# Nanobody mutants against a Burkholderia Fis family transcriptional regulator

The target is a Fis family transcriptional regulator from Burkholderia.

Target sequence: MDQVRSLSLKHHLALAALDTGRGDIATIVILSNVLQLSVYLDVSGDLELFRRSEVALDECVARAGQGGPWMLTDDERTALKTLVVAHDRQLATVPTHRYLDALERAQRANTLDFRVPAHSQG

Starting nanobody, numbered sequentially rather than by an antibody scheme: EVQLVESGGGLVQPGRSLTLSCAASGSSSFLNLWGWYRQAPGKQRELVAAIGGFGTKYADSVKGRFTISRDNAKNSIYLQMNSLRPEDTALYYCARTEGVYPDIIYWGQGTQVTVSS

Predicted starting complex, target first:
């Protein structure tokens, strides 16, 4: 019950930290995980939301890496807010086992535990 | 579609260094996850080093000797291999995800590293 509220709060606090310049790489990690899970749980086919969100995170990290503040532009904030709200809907409607499956997929990907092709050499 | 091309392999003596490179076609993103894997004859393929938006990871056998790095502008990653040992002999593969779609993984064909007297 309160797990959905707790996750939603964590995601919105991460977004707020970037709005106030109080974010860091851990904040980006939280929102990147939201993006990844939202993709796995998506049934809408709204691929533009995911691409805009990916670009927003990329640009934020690039500016911070050049010594800028951990802050979002207005367009980036709009994209990531839309993402977090869309994910809130997923959290409210997706069965727990589907969420846990998506989380496991994310963890496997983050460890680069991929199947590899057989290499043919003499 | 993304193609990955490894280079920099070769035959070297123990204790020497090599730098492997992997260049990907297409666009790049901070969110791409990359890895170097290796497979020695008769062994299973193993992760050597990984890099993504959340940091780096190394196999225990290479910590302190190998360093992974990335250059998003060149859509490339590198593996600096120092203090090479005969047991580092393997075919080295590059892998990268398709943005946030980690089930879509691209693999290179591999570059051979041989460490021998």

Every structure and binding effect here is computed, not measured.

## Mutant 1: Leu33→Thr + Tyr101→Arg

The pair is predicted to be tolerated, without gain, so the parent sequence stays. In CDR1, Thr33 lies against target Leu112 and Phe114, whereas leucine touches target Ala109. In CDR3, Arg101 trades target Val39 for Leu47 but approaches target Arg51, where repulsion may offset the new packing.

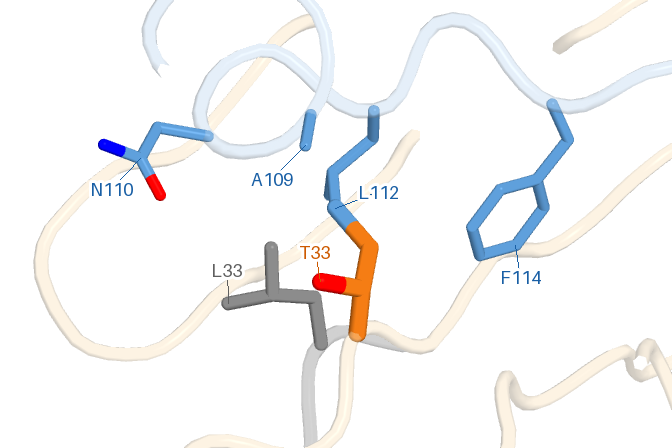
Leu33→Thr, with the old side chain gray, the new one orange, and target Ala109, Asn110, Leu112 and Phe114 blue. Throughout, dashed lines are the polar contacts of just the one model drawn; only those that persist from model to model count as bonds in the text.

## Mutant 2: Ser29→Arg + Gly53→Glu + Asp103→Arg

Computed binding goes down, and the changes are dropped. The mutant cannot be placed reliably. In the parent sequence, Ser29 hydrogen-bonds to target Glu54 and Asp58, and Asp103 pairs with target Arg105, making the charge reversal a plausible culprit.

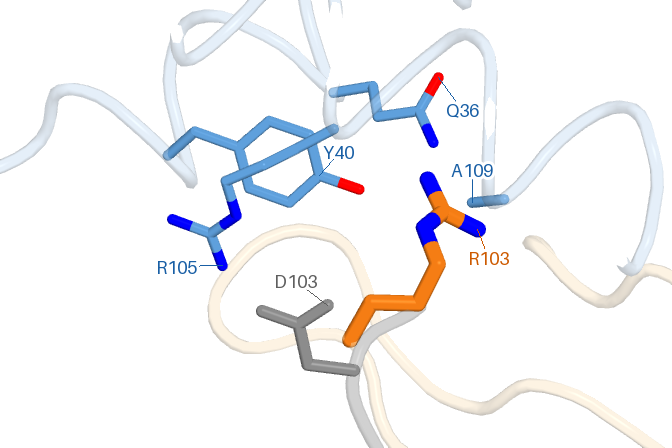
Asp103→Arg, laid onto the parent pose near target Tyr40 and Arg105.

## Mutant 3: Ile51→Trp + Gly53→Met + Pro102→Tyr

This mutant comes out level in the prediction and is not kept. In CDR2, Met53 reaches target Ile25, Ile28 and Val61, while Trp51 finds no lasting partner. Tyr102 retains target Ala109 but exchanges Tyr40 for Gln36. The added hydrophobic contact brings no net benefit in this combination.

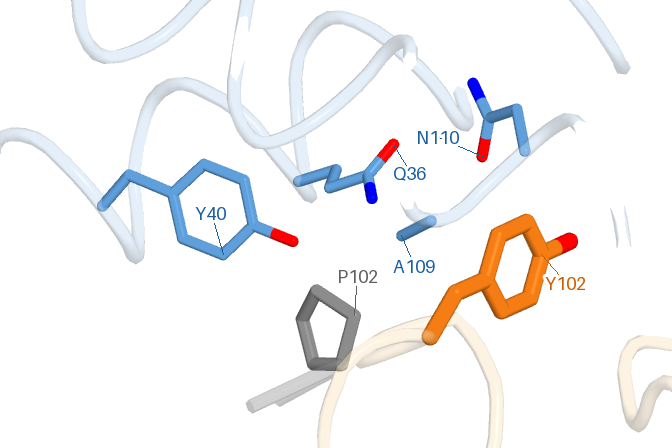
Pro102→Tyr beside target Gln36, Tyr40 and Ala109.

## Mutant 4: Leu31→Lys + Leu33→Tyr + Tyr101→Asn

These changes are expected to hurt and are discarded. The original residues rest on target Glu54, Ala109 and Val39, respectively. Lost packing or crowding at position 33 could be responsible, but the modelled complex is too uncertain to tell.

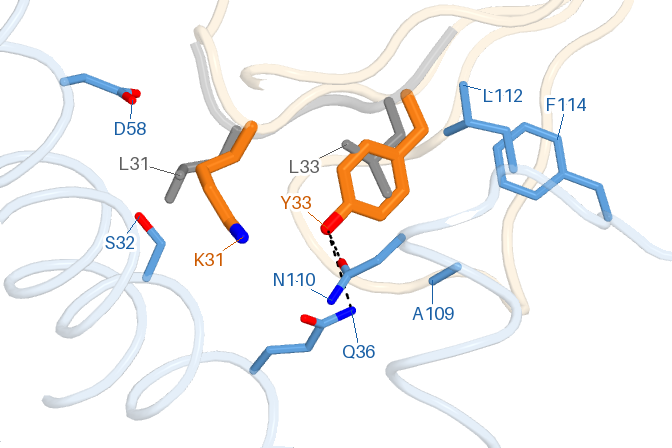
Leu33→Tyr + Leu31→Lys, with target Asp58, Ala109, Leu112 and Phe114.

## Mutant 5: Phe30→Ala + Gly99→Asp

The pair is predicted to be damaging, and the parent sequence stands. No dependable pose emerges. Alanine removes the CDR1 ring that covers target Ile28, Asp58 and Val61, while Asp99 may bring negative charge near target Glu54. Either could matter.

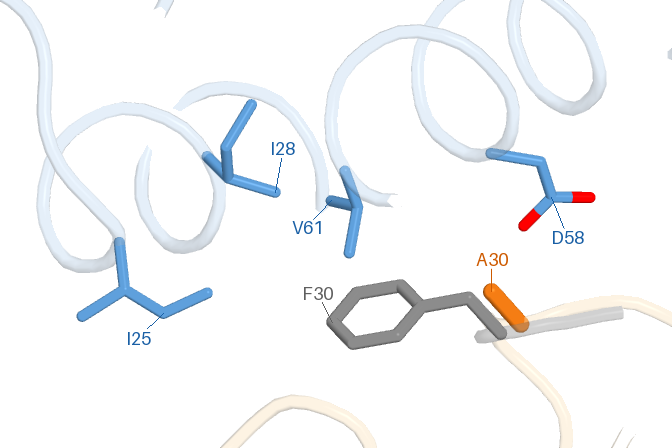
Phe30→Ala, overlaid on the parent pose by target Ile28, Asp58 and Val61.

## Mutant 6: Ser29→Arg + Phe54→Leu + Pro102→Tyr

The mutant falls behind in the prediction and is set aside, its placement unresolved. Since mutant 3 tolerates Tyr102, suspicion falls more on losing Ser29's hydrogen bonds or Phe54's packing against target Val29.

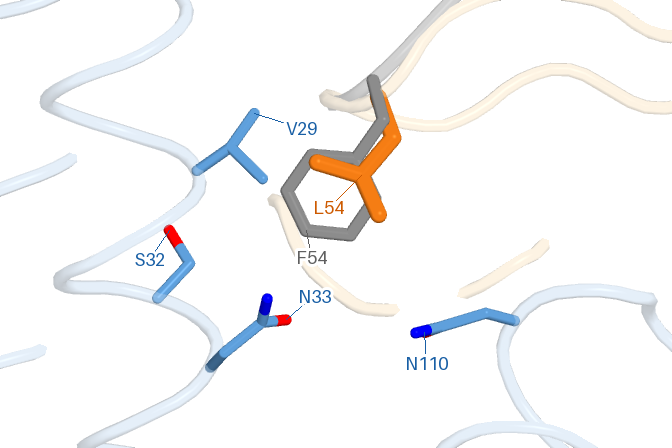
Phe54→Leu, superimposed on the parent pose near target Val29 and Ser32.

## Mutant 7: Leu33→Asn + Val100→Leu

Computed binding goes up sharply, and this becomes the parent sequence. Where Leu33 simply touches target Ala109, the Asn33 amide hydrogen-bonds to its backbone, and the residue also meets target Leu112 and Phe114. The longer Leu100 keeps target Leu35 and Val39 and adds Phe50, Arg51 and Glu54. Framework Tyr37 gains a hydrogen bond to the target Phe114 backbone. Both changes plausibly contribute.

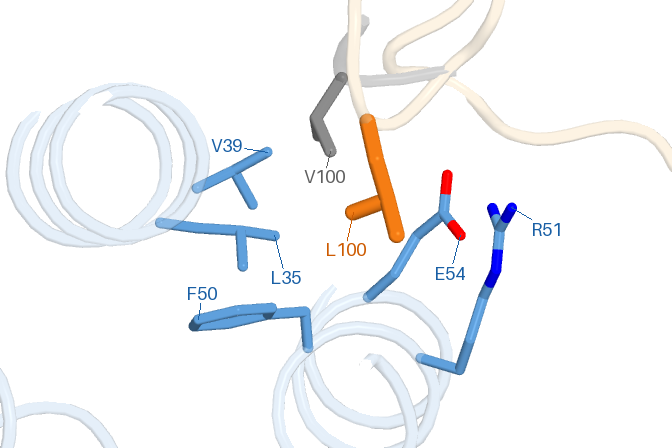
Val100→Leu among target Leu35, Val39, Phe50, Arg51 and Glu54.

## Mutant 8: Gly99→Phe + Asp103→Glu + Ile105→Val

These CDR3 changes are predicted to be advantageous and are carried forward. Gly99 only grazes target Glu54, whereas Phe99 covers target Ser32, Leu35 and Gln36. Glu103 preserves the salt bridge to target Arg105, and Val105 stays on target Phe114. The new packing may outweigh two losses: Ser29's bond to target Asp58 and Leu100's contact with target Glu54.

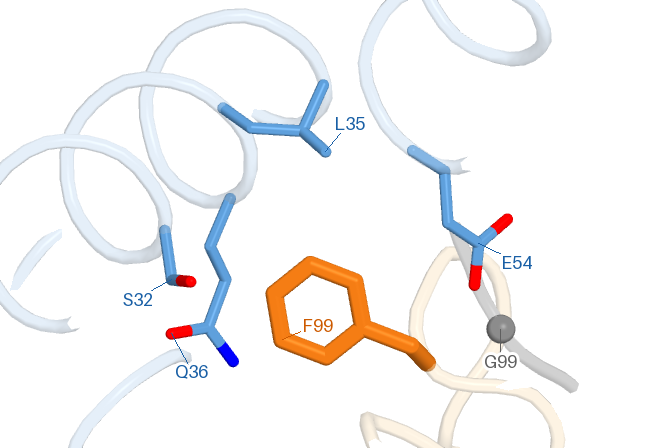
Gly99→Phe with target Ser32, Leu35, Gln36 and Glu54.

## Mutant 9: Ala50→Gly + Gly55→Thr + Phe99→Pro

The trio comes out ahead in the prediction and enters the parent sequence. Gly50 largely releases target Leu112, which position 55 only brushes before and after. Pro99 gives up the ring's contacts and sits against target Glu54, while the Leu100 backbone gains a hydrogen bond to target Gln36. Proline may stiffen CDR3 usefully, though the contacts alone do not explain the gain.

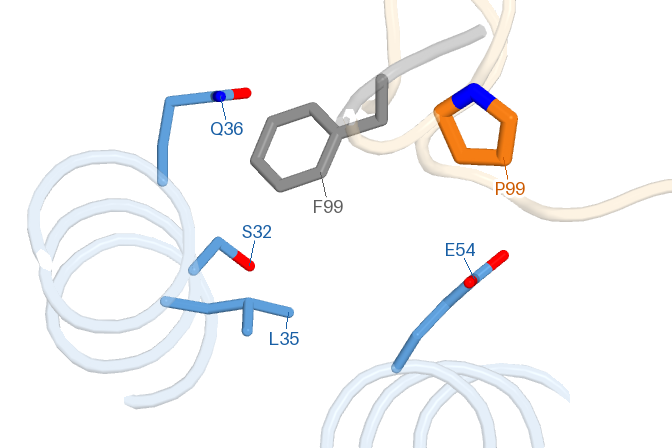
Phe99→Pro near target Leu35, Gln36 and Glu54.

## Mutant 10: Asn32→Arg + Gly50→Ala + Gly53→Ala

This set is expected to hurt and is not adopted. Ala50 restores packing on target Leu112, while positions 32 and 53 still lack stable partners. Leu100 loses its backbone bond to target Gln36, a possible cause.

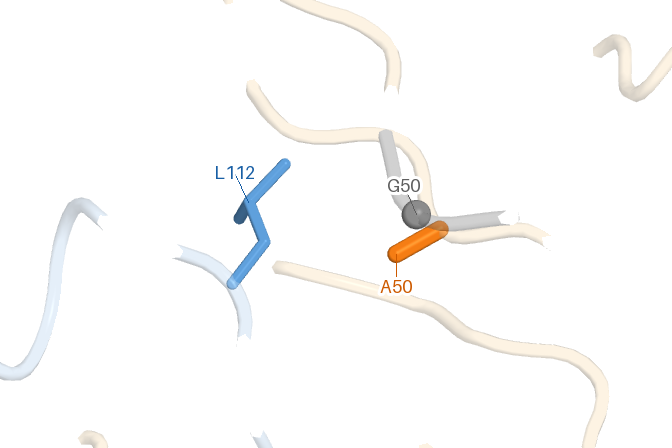
Gly50→Ala beside target Leu112.

## Mutant 11: Asn32→Arg + Gly50→Ala + Glu103→Asp

Computed binding drops steeply, so the parent sequence remains. Arg32 gains a salt bridge to target Glu54, Ala50 meets target Leu112, and Asp103 still pairs with target Arg105. However, Leu100 loses target Leu35, Val39 and the Gln36 hydrogen bond, suggesting a poorly seated CDR3.

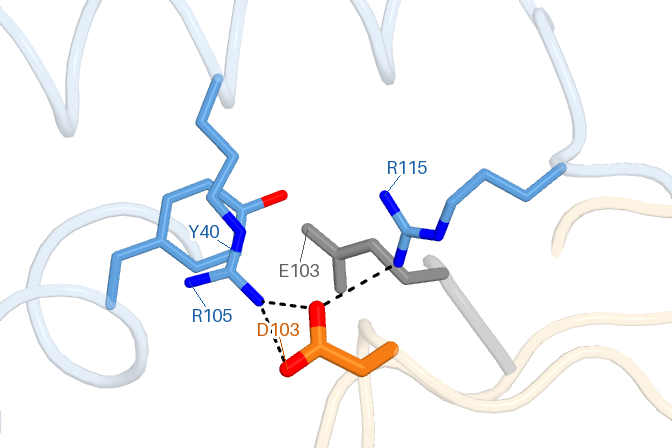
Glu103→Asp with target Tyr40, Arg105 and Arg115.

## Mutant 12: Asn32→Arg + Glu103→Asp

The pair is predicted to be severely damaging and is rejected, so the previous loss does not require Ala50. Both salt bridges form again, but Phe30 leaves target Leu57, Tyr101 leaves target Val39, and Leu100's bond to target Gln36 disappears. The extra charge pair apparently cannot compensate.

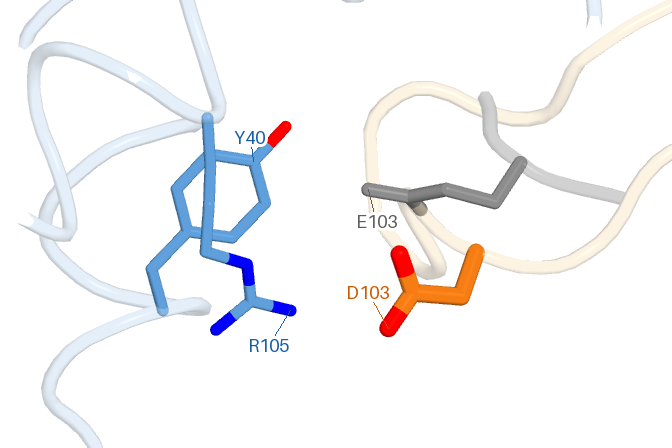
Glu103→Asp near target Tyr40 and Arg105.

## Mutant 13: Trp34→Thr + Gly50→Ala + Val105→Ile

This mutant comes out behind in the prediction and is dropped. Ala50 regains target Leu112, and Ile105 adds target Arg115 to Phe114, so the contacts offer no explanation. Position 34 hardly reaches the target either way, but tryptophan may support the nanobody's own fold.

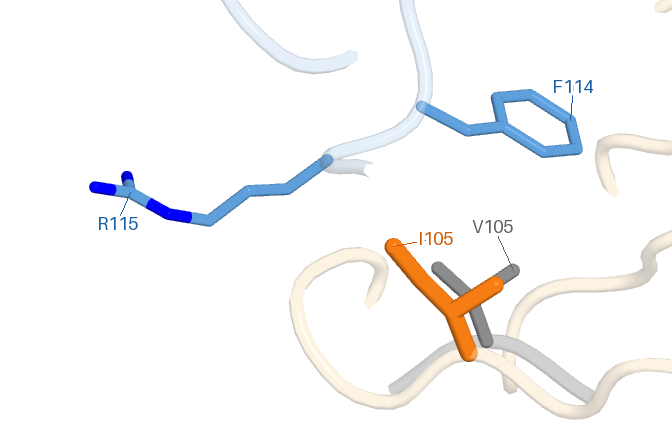
Val105→Ile beside target Phe114 and Arg115.

## Mutant 14: Ser28→Arg + Gly50→Arg + Pro102→Val

The changes are expected to hurt badly, and none is retained. No trustworthy complex is obtained. Ser28 only skims target Asp58 in the parent sequence. Arg50 might crowd target Leu112, and replacing Pro102 might loosen the loop on target Gln36 and Ala109.

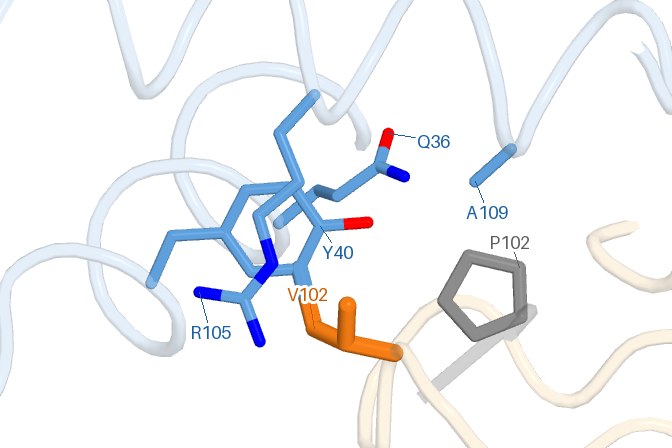
Pro102→Val with target Gln36, Tyr40, Arg105 and Ala109.

## Mutant 15: Asn32→Arg + Glu98→Asp + Glu103→Asp

This combination is expected to help and becomes the parent sequence. It differs from mutant 12 only by Glu98→Asp, which therefore accounts for the reversal in this background. Arg32 and Asp103 again pair with target Glu54 and Arg105.

Glu98 has no stable target contact, and Asp98 sits near the like-charged target Glu54, so the benefit is probably indirect, perhaps through loop shape. The Pro99 backbone now bonds to target Tyr40, Ser29 bonds to target Glu54, and Phe54 reaches target Ser32. In exchange, Pro99 leaves target Glu54, and Leu100 loses target Phe50 and the Gln36 hydrogen bond.

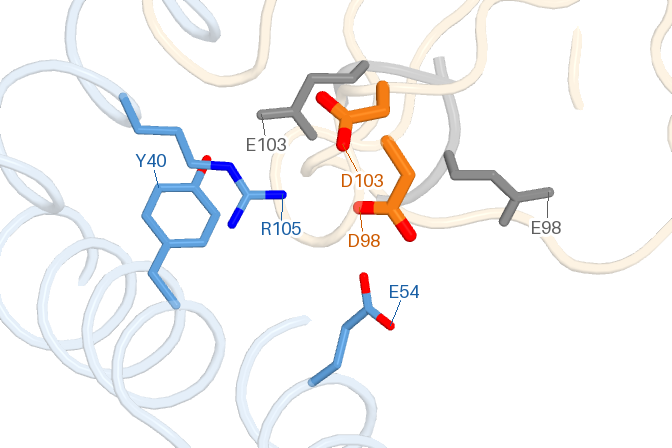
Glu103→Asp + Glu98→Asp, with target Tyr40, Glu54 and Arg105.

## Mutant 16: Ser29→Asp + Gly50→Thr + Phe54→Ile

The mutant lands far behind in the prediction and is discarded. Asp29 loses serine's hydrogen bonds to target Glu54 and Asp58, plausibly through repulsion. Ile54 keeps target Ile25 but trades Ile28, Val29 and Ser32 for Val61, while Thr50 touches target Leu112. The binder shifts, moving Phe30 from target Ile28, Leu57 and its Asp58 bond toward Val39, Leu47 and Phe50.

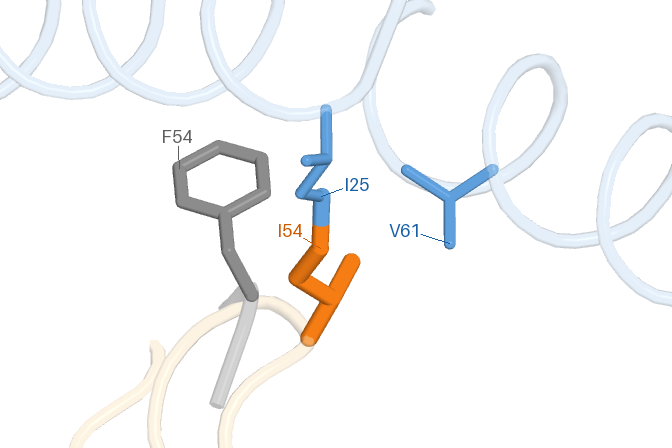
Phe54→Ile near target Ile25 and Val61, with the old binder laid onto the new pose.

## Final sequence and target preferences

Mutant 15 is the best design, far ahead of the start in predicted binding. It carries Asn32→Arg + Leu33→Asn + Ala50→Gly + Gly55→Thr + Glu98→Asp + Gly99→Pro + Val100→Leu + Ile105→Val.

Final sequence: EVQLVESGGGLVQPGRSLTLSCAASGSSSFLRNWGWYRQAPGKQRELVAGIGGFTTKYADSVKGRFTISRDNAKNSIYLQMNSLRPEDTALYYCARTDPLYPDIVYWGQGTQVTVSS

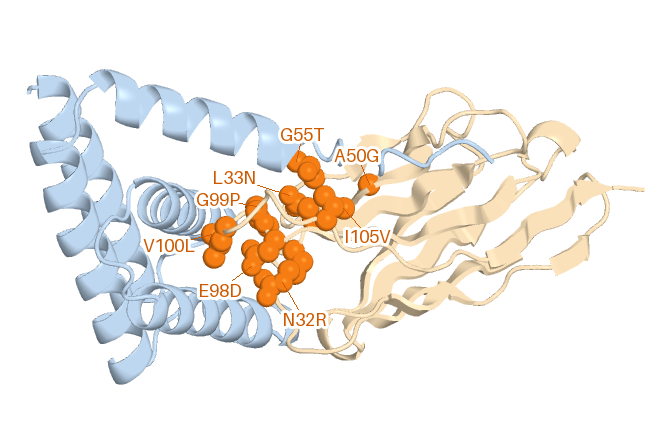
The final complex, with the target pale blue, the binder pale orange, and side chains that differ from the start as orange spheres.

The predictions favor hydrophobic side chains on the target's helices: Phe30 on target Ile28, Leu57 and Val61, Phe54 on target Ile25 and Val29, and Leu100 on target Leu35 and Val39. Along the target's loop, they favor Asn33 and Tyr37 bonding to the backbone of target Ala109 and Phe114, with Val105 and Trp107 covering target Phe114 and Val116.

Among polar positions, they favor a small neutral donor at 29 facing target Glu54 and Asp58, and an acid at 103 facing target Arg105. Arg32 with Asp103 pays off only alongside Asp98. Prolines at 99 and 102 and glycine at 50 suit the best model, though none is tested alone.

Changes to avoid, all judged in combination, are charge at 29, a positive residue at 103, a bulky residue at 50, and loss of the aromatic rings at 30, 34 or 54.